# Minibinder mutations against orotate phosphoribosyltransferase

The target is orotate phosphoribosyltransferase from Cyanophyceae.

Target sequence: MQASGAVFNYYVDLRQIISDPNLFHRVLHSYGALLEGLDFDRIAGIPYGSLPTATGLSLALHKPLIYPRKEVKAHGARRLIEGDFNDGDRVVVVDDILITGGSVLEGISKLESSGLVVEDVVVFIDHGGQRDRRARERLQGAGYRVHAVLDIETITRTLVAAGRLTAEQAAVLA

Starting binder sequence: SELTAKEMLRMAIELYNENGLPKLANSTAKILKEVEEDDDDDDDDEYYYIVFLFAVAAIAILIENQ

Structure prediction before any mutation:
């Protein structure tokens, strides 16, 4: 079996996070802090793992929600996107974990071919380390700003300062 | 010092329990049980690192006073 299990593991773990409303609320609040500094008209969630998060953000920030369809059979640009939008609308793309950047870039392609403008991508975790340092570089090289609620340095700093990890344990994440 | 997959999973379980997330701790414990039963086949499996990453990210969010 191909070990795209990273995708399966993310999906499973994320489902448990969204099933804890107090934790989910805090996660949404952390995304919201990043979005507050951005100028945009709509939120787009990358299907399917980020859609609960994008929905929560849409409601919390009072911003319209759209998403690119996963299936690529559409004949026209507007058939690629679920939800209402206008040409030239600025869209912030929301995803859970930045790994390869492939799903994000595919979603952006559908949004831009439909007349939307994407400048910013916001994720919960920029995985960064040994697996996919290139995803951030790939997106930034394509002209998109990447914002993450958490990265390795932030996680490490927070947990060591709170006494939850020793410096030695935190080095596992570096 | 490098942590094994089992050590990372045990740390995640402990962090979840200490922070009032027993369902996440239980889900992670099921993963640990599978690792313990399979033994040495899956050295440095990136799946377990990602599970640990989610755990520490969730705890970091809970610890920050928001």
């Amino acid at each position: 079996m191909q070990a795209s299990g990273a995708v399966f593991n993310y999906y499973v773990d994320l489902r448990q996070i969204i099933s804890d409303p107090n934790l989910f609320h805090r996660v949404l609040h952390s995304y919201g802090a990043l979005l507050e500094g951005l100028d945009f008209d709509r939120i787009a969630g990358i299907p399917y793992g980020s859609l609960p998060t994008a929905t929560g953000l849409s409601l919390a920030l009072h911003k319209p929600l759209i998403y690119p369809r996963k299936e690529v059979k559409a004949h026209g640009a507007r058939r690629l996107i679920e939800g209402d939008f206008n040409d030239g609308d600025r869209v912030v793309v929301v995803d859970d974990i930045l790994i390869t950047g492939g799903s994000v870039l595919e979603g952006i392609s559908k949004l831009e071919s439909s007349g939307l403008v994407v400048e910013d991508v916001v994720v919960f975790i920029d995985h960064g380390g040994q697996r996919d340092r290139r995803a951030r570089e790939r997106l930034q090289g394509a002209g998109y700003r990447v914002h993450a609620v958490l990265d390795i340095e932030t996680i490490t700093r927070t947990l060591v300062a709170a006494g939850r990890l020793t410096a030695e344990q935190a080095a596992v994440l570096a | 010092s490098e942590l094994t997959a089992k050590e990372m999973l045990r740390m995640a379980i402990e962090l979840y329990n200490e922070n009032g997330l027993p369902k996440l701790a239980n889900s992670t414990a099921k993963i640990l049980k599978e690792v313990e039963e399979d033994d040495d086949d899956d050295d440095d499996d990136e799946y377990y690192y990602i599970v640990f990453l989610f755990a520490v990210a969730a705890i970091a969010i809970l610890i920050e006073n928001q």

All structures and effects described here come from a prediction model rather than measurement, and real binding may differ.

## Step 1: A58Y

Does A58Y leave predicted binding better or worse than the parent sequence's?

Result: Neither; it looks about equal. Ala58, on the binder's third helix, rests against target Leu23, and tyrosine also reaches target Gln16, Val27 and Phe124. Burying a hydroxyl in this mostly nonpolar patch may offset the added contact. Ala58 stays.

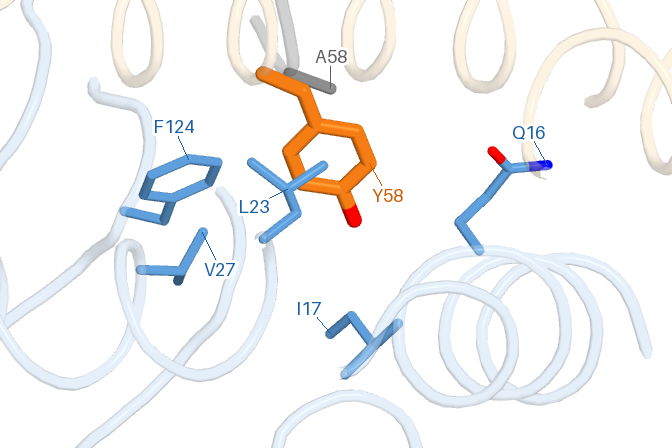
A58Y near target Gln16, Leu23 and Phe124, with the old side chain gray, the new one orange and target residues blue. These views use one predicted model apiece and draw its polar contacts as dashes; the text counts only contacts that most of the models share.

## Step 2: L24K

Which tag fits the L24K prediction: better, worse or tie?

Result: Tie. Leu24, on the binder's second helix, lies against target Gln16. Lysine keeps that contact, hydrogen bonds to the Gln16 backbone and touches target Asp20, while binder Ile50 leaves target Tyr10. This polar spot seems to accept either side chain, and Leu24 stays.

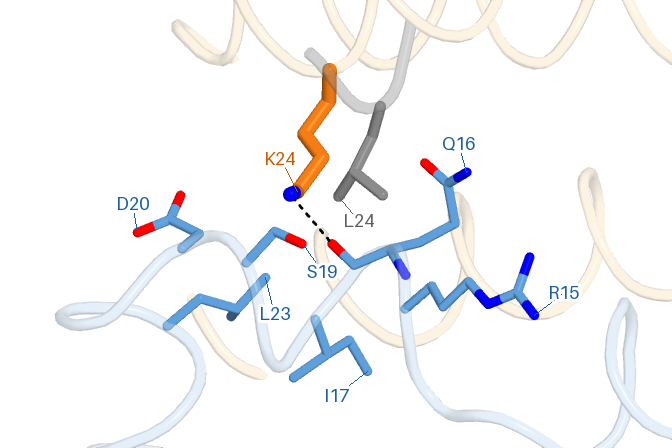
L24K with target Gln16 and Asp20.

## Step 3: Y47F

Is predicted binding lost with Y47F?

Result: No, it's preserved. Tyr47, on the binder's third helix, meets target Ala6 and Asn9. Without the hydroxyl, the ring only grazes target Met1 and the binder shifts. Binder Glu34 gains a hydrogen bond to target Tyr10 as Ile50 loses touch with it, and such trades may cancel. Tyr47 stays.

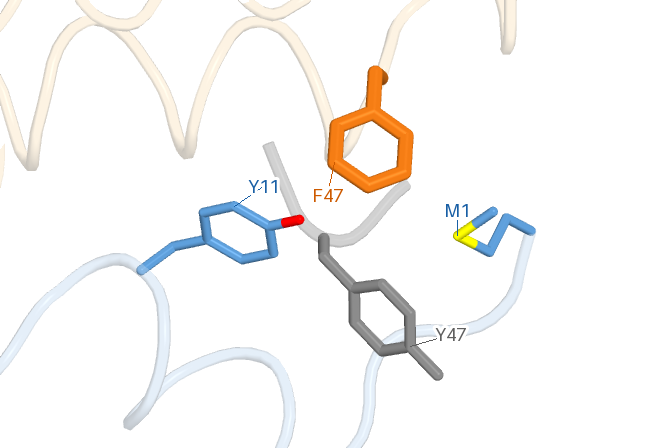
Y47F with target Met1 and Tyr11, the old binder laid onto the new pose.

## Step 4: I50D

Is the binder expected to bind better or worse with I50D?

Result: Neither; about the same. Ile50, on the binder's third helix, leans on target Tyr10, whereas the short, charged aspartate finds no lasting partner. Binder Tyr47 picks up target Tyr11. The isoleucine probably contributes little, but it remains in the parent sequence.

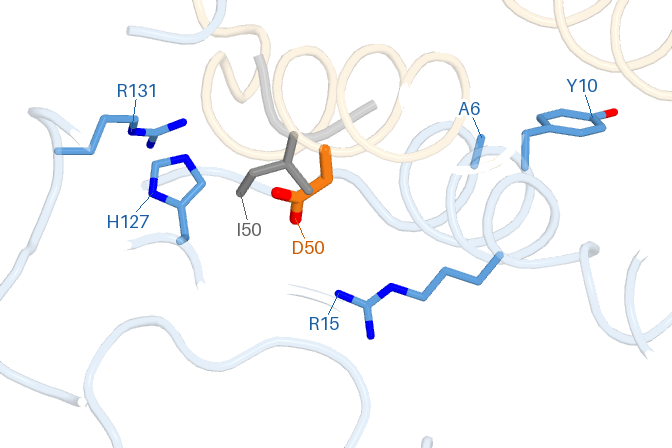
I50D with target Tyr10, Arg15 and Arg131.

## Step 5: K33E, V56A and A60V

Is the K33E, V56A and A60V variant predicted to be better, worse or tied?

Result: Tied. Position 33, on the binder's second helix, has no stable target contact with either charge. On the third helix, Val56 meets target Ile155, Leu159 and Leu173, and Ala60 meets target Leu150; their replacements lose these contacts. The binder adopts a different pose, so the tie says little about any one mutation. None is kept.

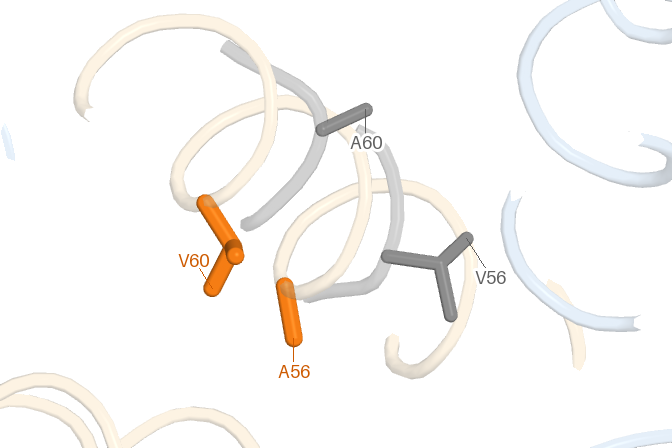
V56A and A60V, the old binder laid onto the new pose, with no target residue near enough to draw.

## Step 6: L15M, L53G and E64R

Do L15M, L53G and E64R together cost predicted binding?

Result: No, it holds. On the binder's first helix, methionine at 15 settles against target Arg164, which leucine only brushes. Glycine at 53 gives up leucine's contacts with target Ile125, His127 and Ile152, and arginine at 64 loses glutamate's faint touch on target Arg26. The pose shifts, bringing binder Leu3 onto target Leu165 and Gln169, which may compensate. The parent sequence stands.

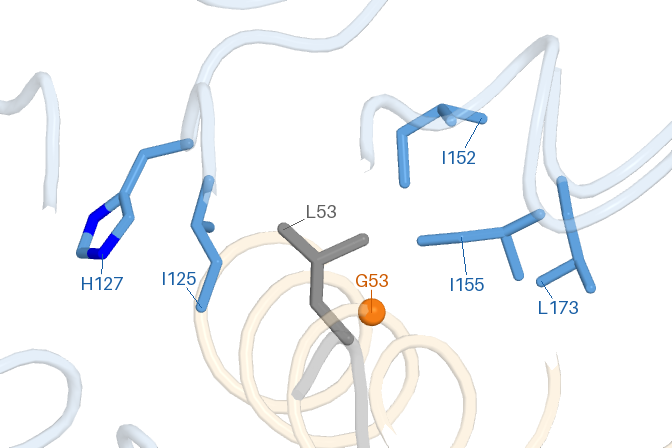
L53G with target Ile125, His127 and Ile152.

## Step 7: F54R, A58T and E64S

Do F54R, A58T and E64S make modelled binding better or worse?

Result: Worse, and the model cannot place the binder reliably. In the parent sequence, Phe54 sits against target Ile17 and Ile125, Ala58 meets target Leu23, and Glu64 skims target Arg26. Putting charged arginine among nonpolar side chains is a plausible cause, although the mutations cannot be separated. All are dropped.

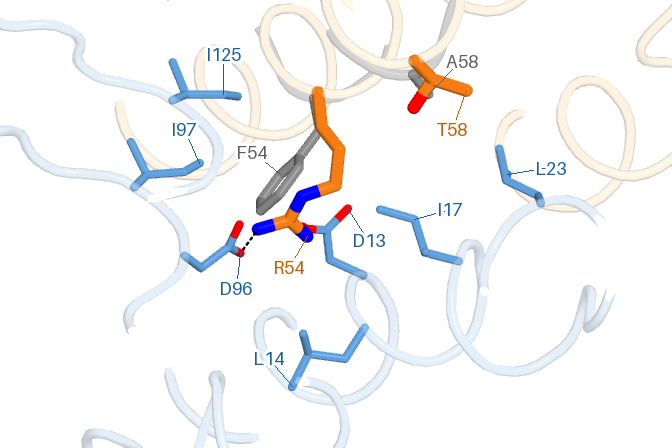
F54R and A58T with target Ile17, Leu23 and Ile125.

## Step 8: Y49E

How does the prediction rate Y49E: better, worse or tie?

Result: Tie. Tyr49, on the binder's third helix, lies against target His127 and Leu173. Glutamate exchanges this packing for a salt bridge with target Arg131, apparently an even trade. Tyr49 stays.

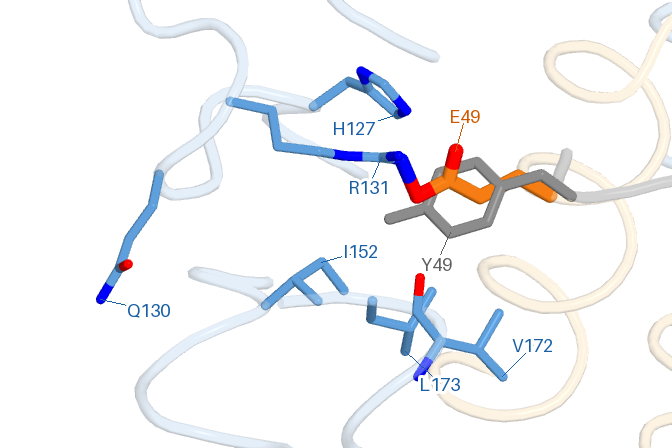
Y49E with target His127, Arg131 and Leu173.

## Step 9: E64D

Does computed binding fall with E64D?

Result: No, it's maintained. Glu64, near the binder's C-terminus, hardly reaches target Arg26, and the shorter aspartate makes no consistent contact. There seems little to lose here, and Glu64 stays.

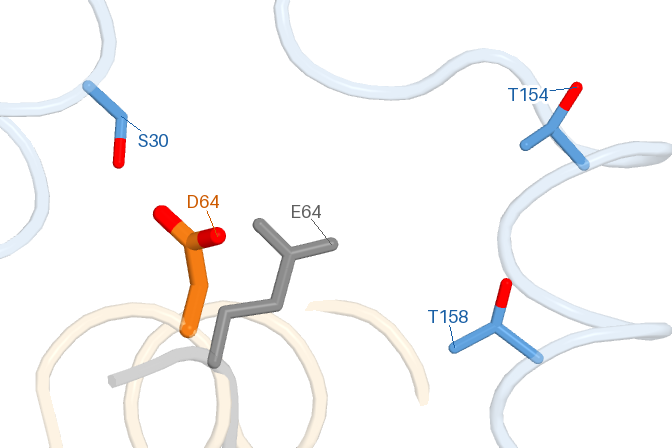
E64D with target Ser30, Thr154 and Thr158.

## Step 10: I50Y

Is I50Y predicted to bind better or worse than the parent sequence?

Result: Better. Binder Ile50 reaches only target Tyr10, while tyrosine extends to target Ile97 and Ile99 as well. The long aromatic side chain probably covers nonpolar surface that isoleucine and aspartate cannot. Binder Leu15 and Val56 also gain contact with target Leu165. I50Y joins the parent sequence.

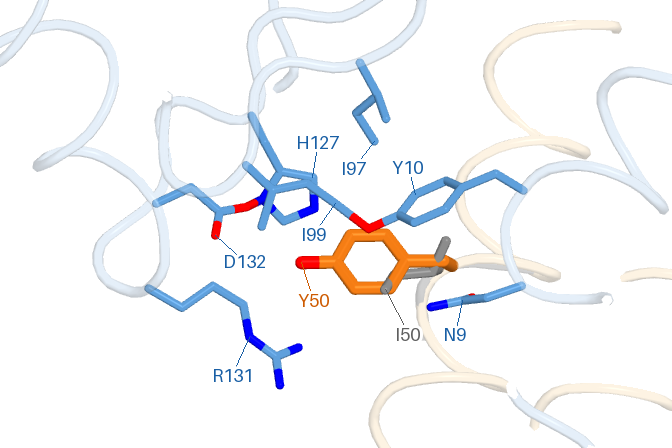
I50Y with target Tyr10, Ile97 and Ile99.

## Step 11: E18D, N19E and A58F

Better, worse or tie: what is expected of E18D, N19E and A58F together?

Result: Better. On the binder's first helix, position 18 has no persistent contact before or after, while glutamate at 19 turns asparagine's hydrogen bond with target Arg164 into a salt bridge. Phenylalanine at 58 keeps alanine's contact with target Leu23 and adds Leu14, Ile17 and Phe124, without the hydroxyl that tyrosine brings. Charge pairing and nonpolar burial could both help, but neither is isolated. All three mutations carry forward.

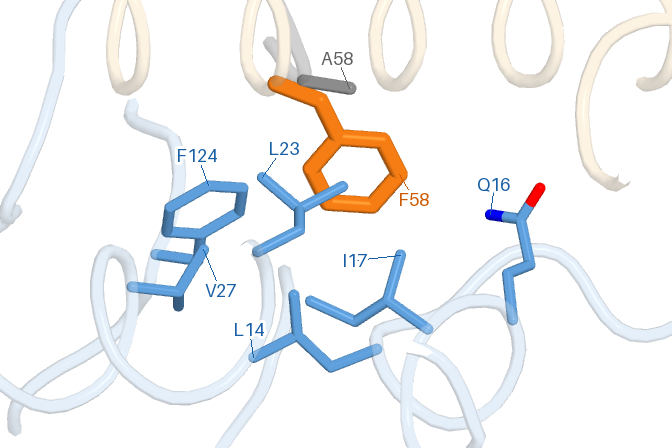
A58F with target Leu14, Ile17, Leu23 and Phe124.

## Step 12: S1V

Is any predicted binding lost with S1V?

Result: Yes, it declines sharply. Ser1, in the binder's opening loop, grazes target Val172, and valine brushes both that residue and target Glu168. Elsewhere, binder Met8, Phe54 and Ala57 lose contact with target Val172, Val12 and Phe124, respectively. The faint contacts at position 1 do not explain so large a drop. Ser1 stays.

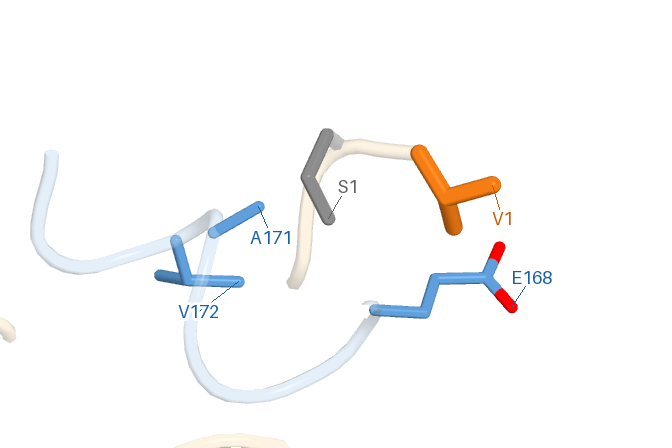
S1V with target Glu168, Ala171 and Val172.

## Step 13: V56A

Does V56A on its own leave modelled binding better or worse?

Result: Better. Binder Val56 presses against target Ile155, Leu159 and Leu173, which alanine only just reaches. Binder Tyr50 and Phe52 gain contact with target Tyr10 and Leu165, respectively, though Met8 leaves target Val172 and Leu53 leaves target His127. Alanine favors helices, and its small size may let the third helix seat more comfortably. Unlike step 5, this isolates the mutation, on a newer parent sequence. V56A is kept.

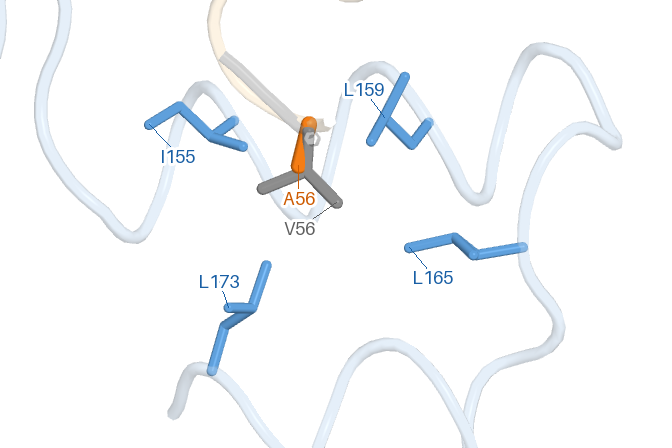
V56A with target Ile155, Leu159 and Leu173.

## Step 14: L15T

Which label does L15T earn in the prediction: better, worse or tie?

Result: Worse, by a wide margin. Binder Leu15 now nestles against target Leu159, Arg164 and Leu165, and threonine retains only Arg164. Binder Tyr50 and Phe52 also lose the contacts gained in step 13. Threonine is probably too short and polar to cover the target's leucines, and it suits a helix less well. Leu15 stays.

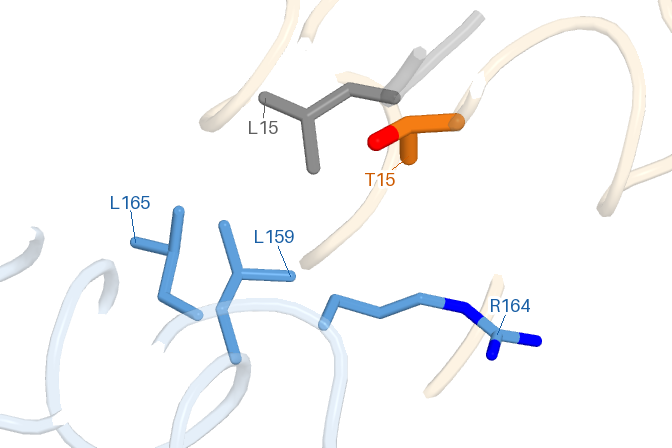
L15T with target Leu159, Arg164 and Leu165.

## Step 15: L3A, L53F and F54W

Does expected binding suffer with L3A, L53F and F54W?

Result: Yes, severely, and no dependable pose emerges. In the parent sequence, Leu3 touches target Val172, Leu53 meets target Ile125 and Leu173, and Phe54 fits against target Ile97, Phe124 and Ile125. Enlarging neighboring side chains may overcrowd the interface while alanine removes a loop contact, but no single mutation can be blamed. None is kept.

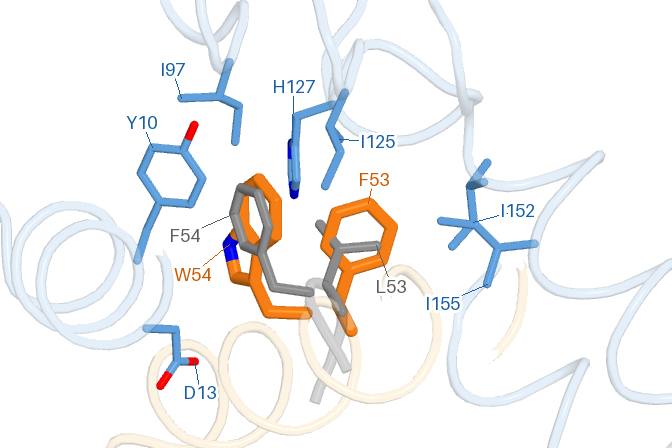
L53F and F54W with target Ile97, Ile125 and His127.

## Step 16: Y50V

Is predicted binding better or worse with Y50V?

Result: Worse. Binder Tyr50 spans target Tyr10, Ile97 and Ile99, whereas valine scarcely reaches target Val12. Binder Phe54 gains contact with target Leu14, apparently too little to compensate. As in step 10, reach seems to matter more here than nonpolar character alone. Tyr50 stays.

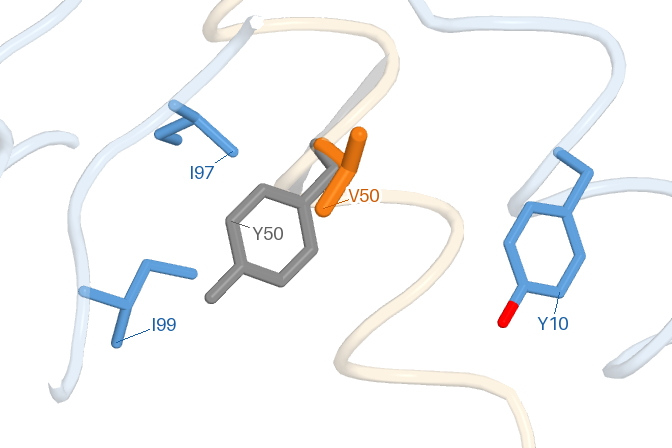
Y50V with target Tyr10, Ile97 and Ile99.

## The best design

The best design carries E18D, N19E, I50Y, V56A and A58F. It is predicted to bind far better than the starting binder, with a confidently modelled interface.

Final binder sequence: SELTAKEMLRMAIELYNDEGLPKLANSTAKILKEVEEDDDDDDDDEYYYYVFLFAAAFIAILIENQ

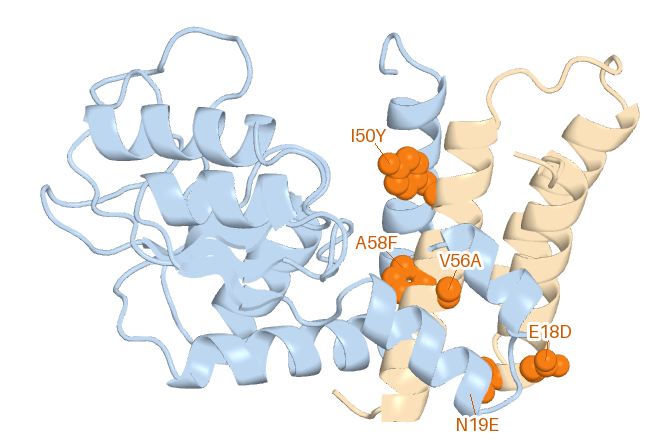
The final complex, with the target pale blue, the binder pale orange and side chains that differ from the start as orange spheres.

## What does this target want from a binder?

The predictions favor a largely nonpolar third helix with well-matched side chain sizes. Binder position 50 does best with tyrosine, reaching target Tyr10, Ile97 and Ile99, and position 56 does better with alanine than valine beside target Ile155, Leu159 and Leu173. Binder Leu53, Phe54, Phe58 and Ile61 cover the surface around target Phe124 and Ile125, though their individual contributions are not isolated.

On the binder's first helix, the predictions favor leucine at 15 against target Leu159 and Leu165. Glutamate at 19, paired with target Arg164, also fits, but its support is shared with the mutations at 18 and 58. Binder positions 24, 47, 49 and 64 tolerate the single mutations tried.

The predictions argue against short side chains at 15 and 50 and, for unclear reasons, valine at 1. Replacing Phe54 also calls for caution: the arginine and tryptophan variants both lack a reliable pose, although each carries other mutations.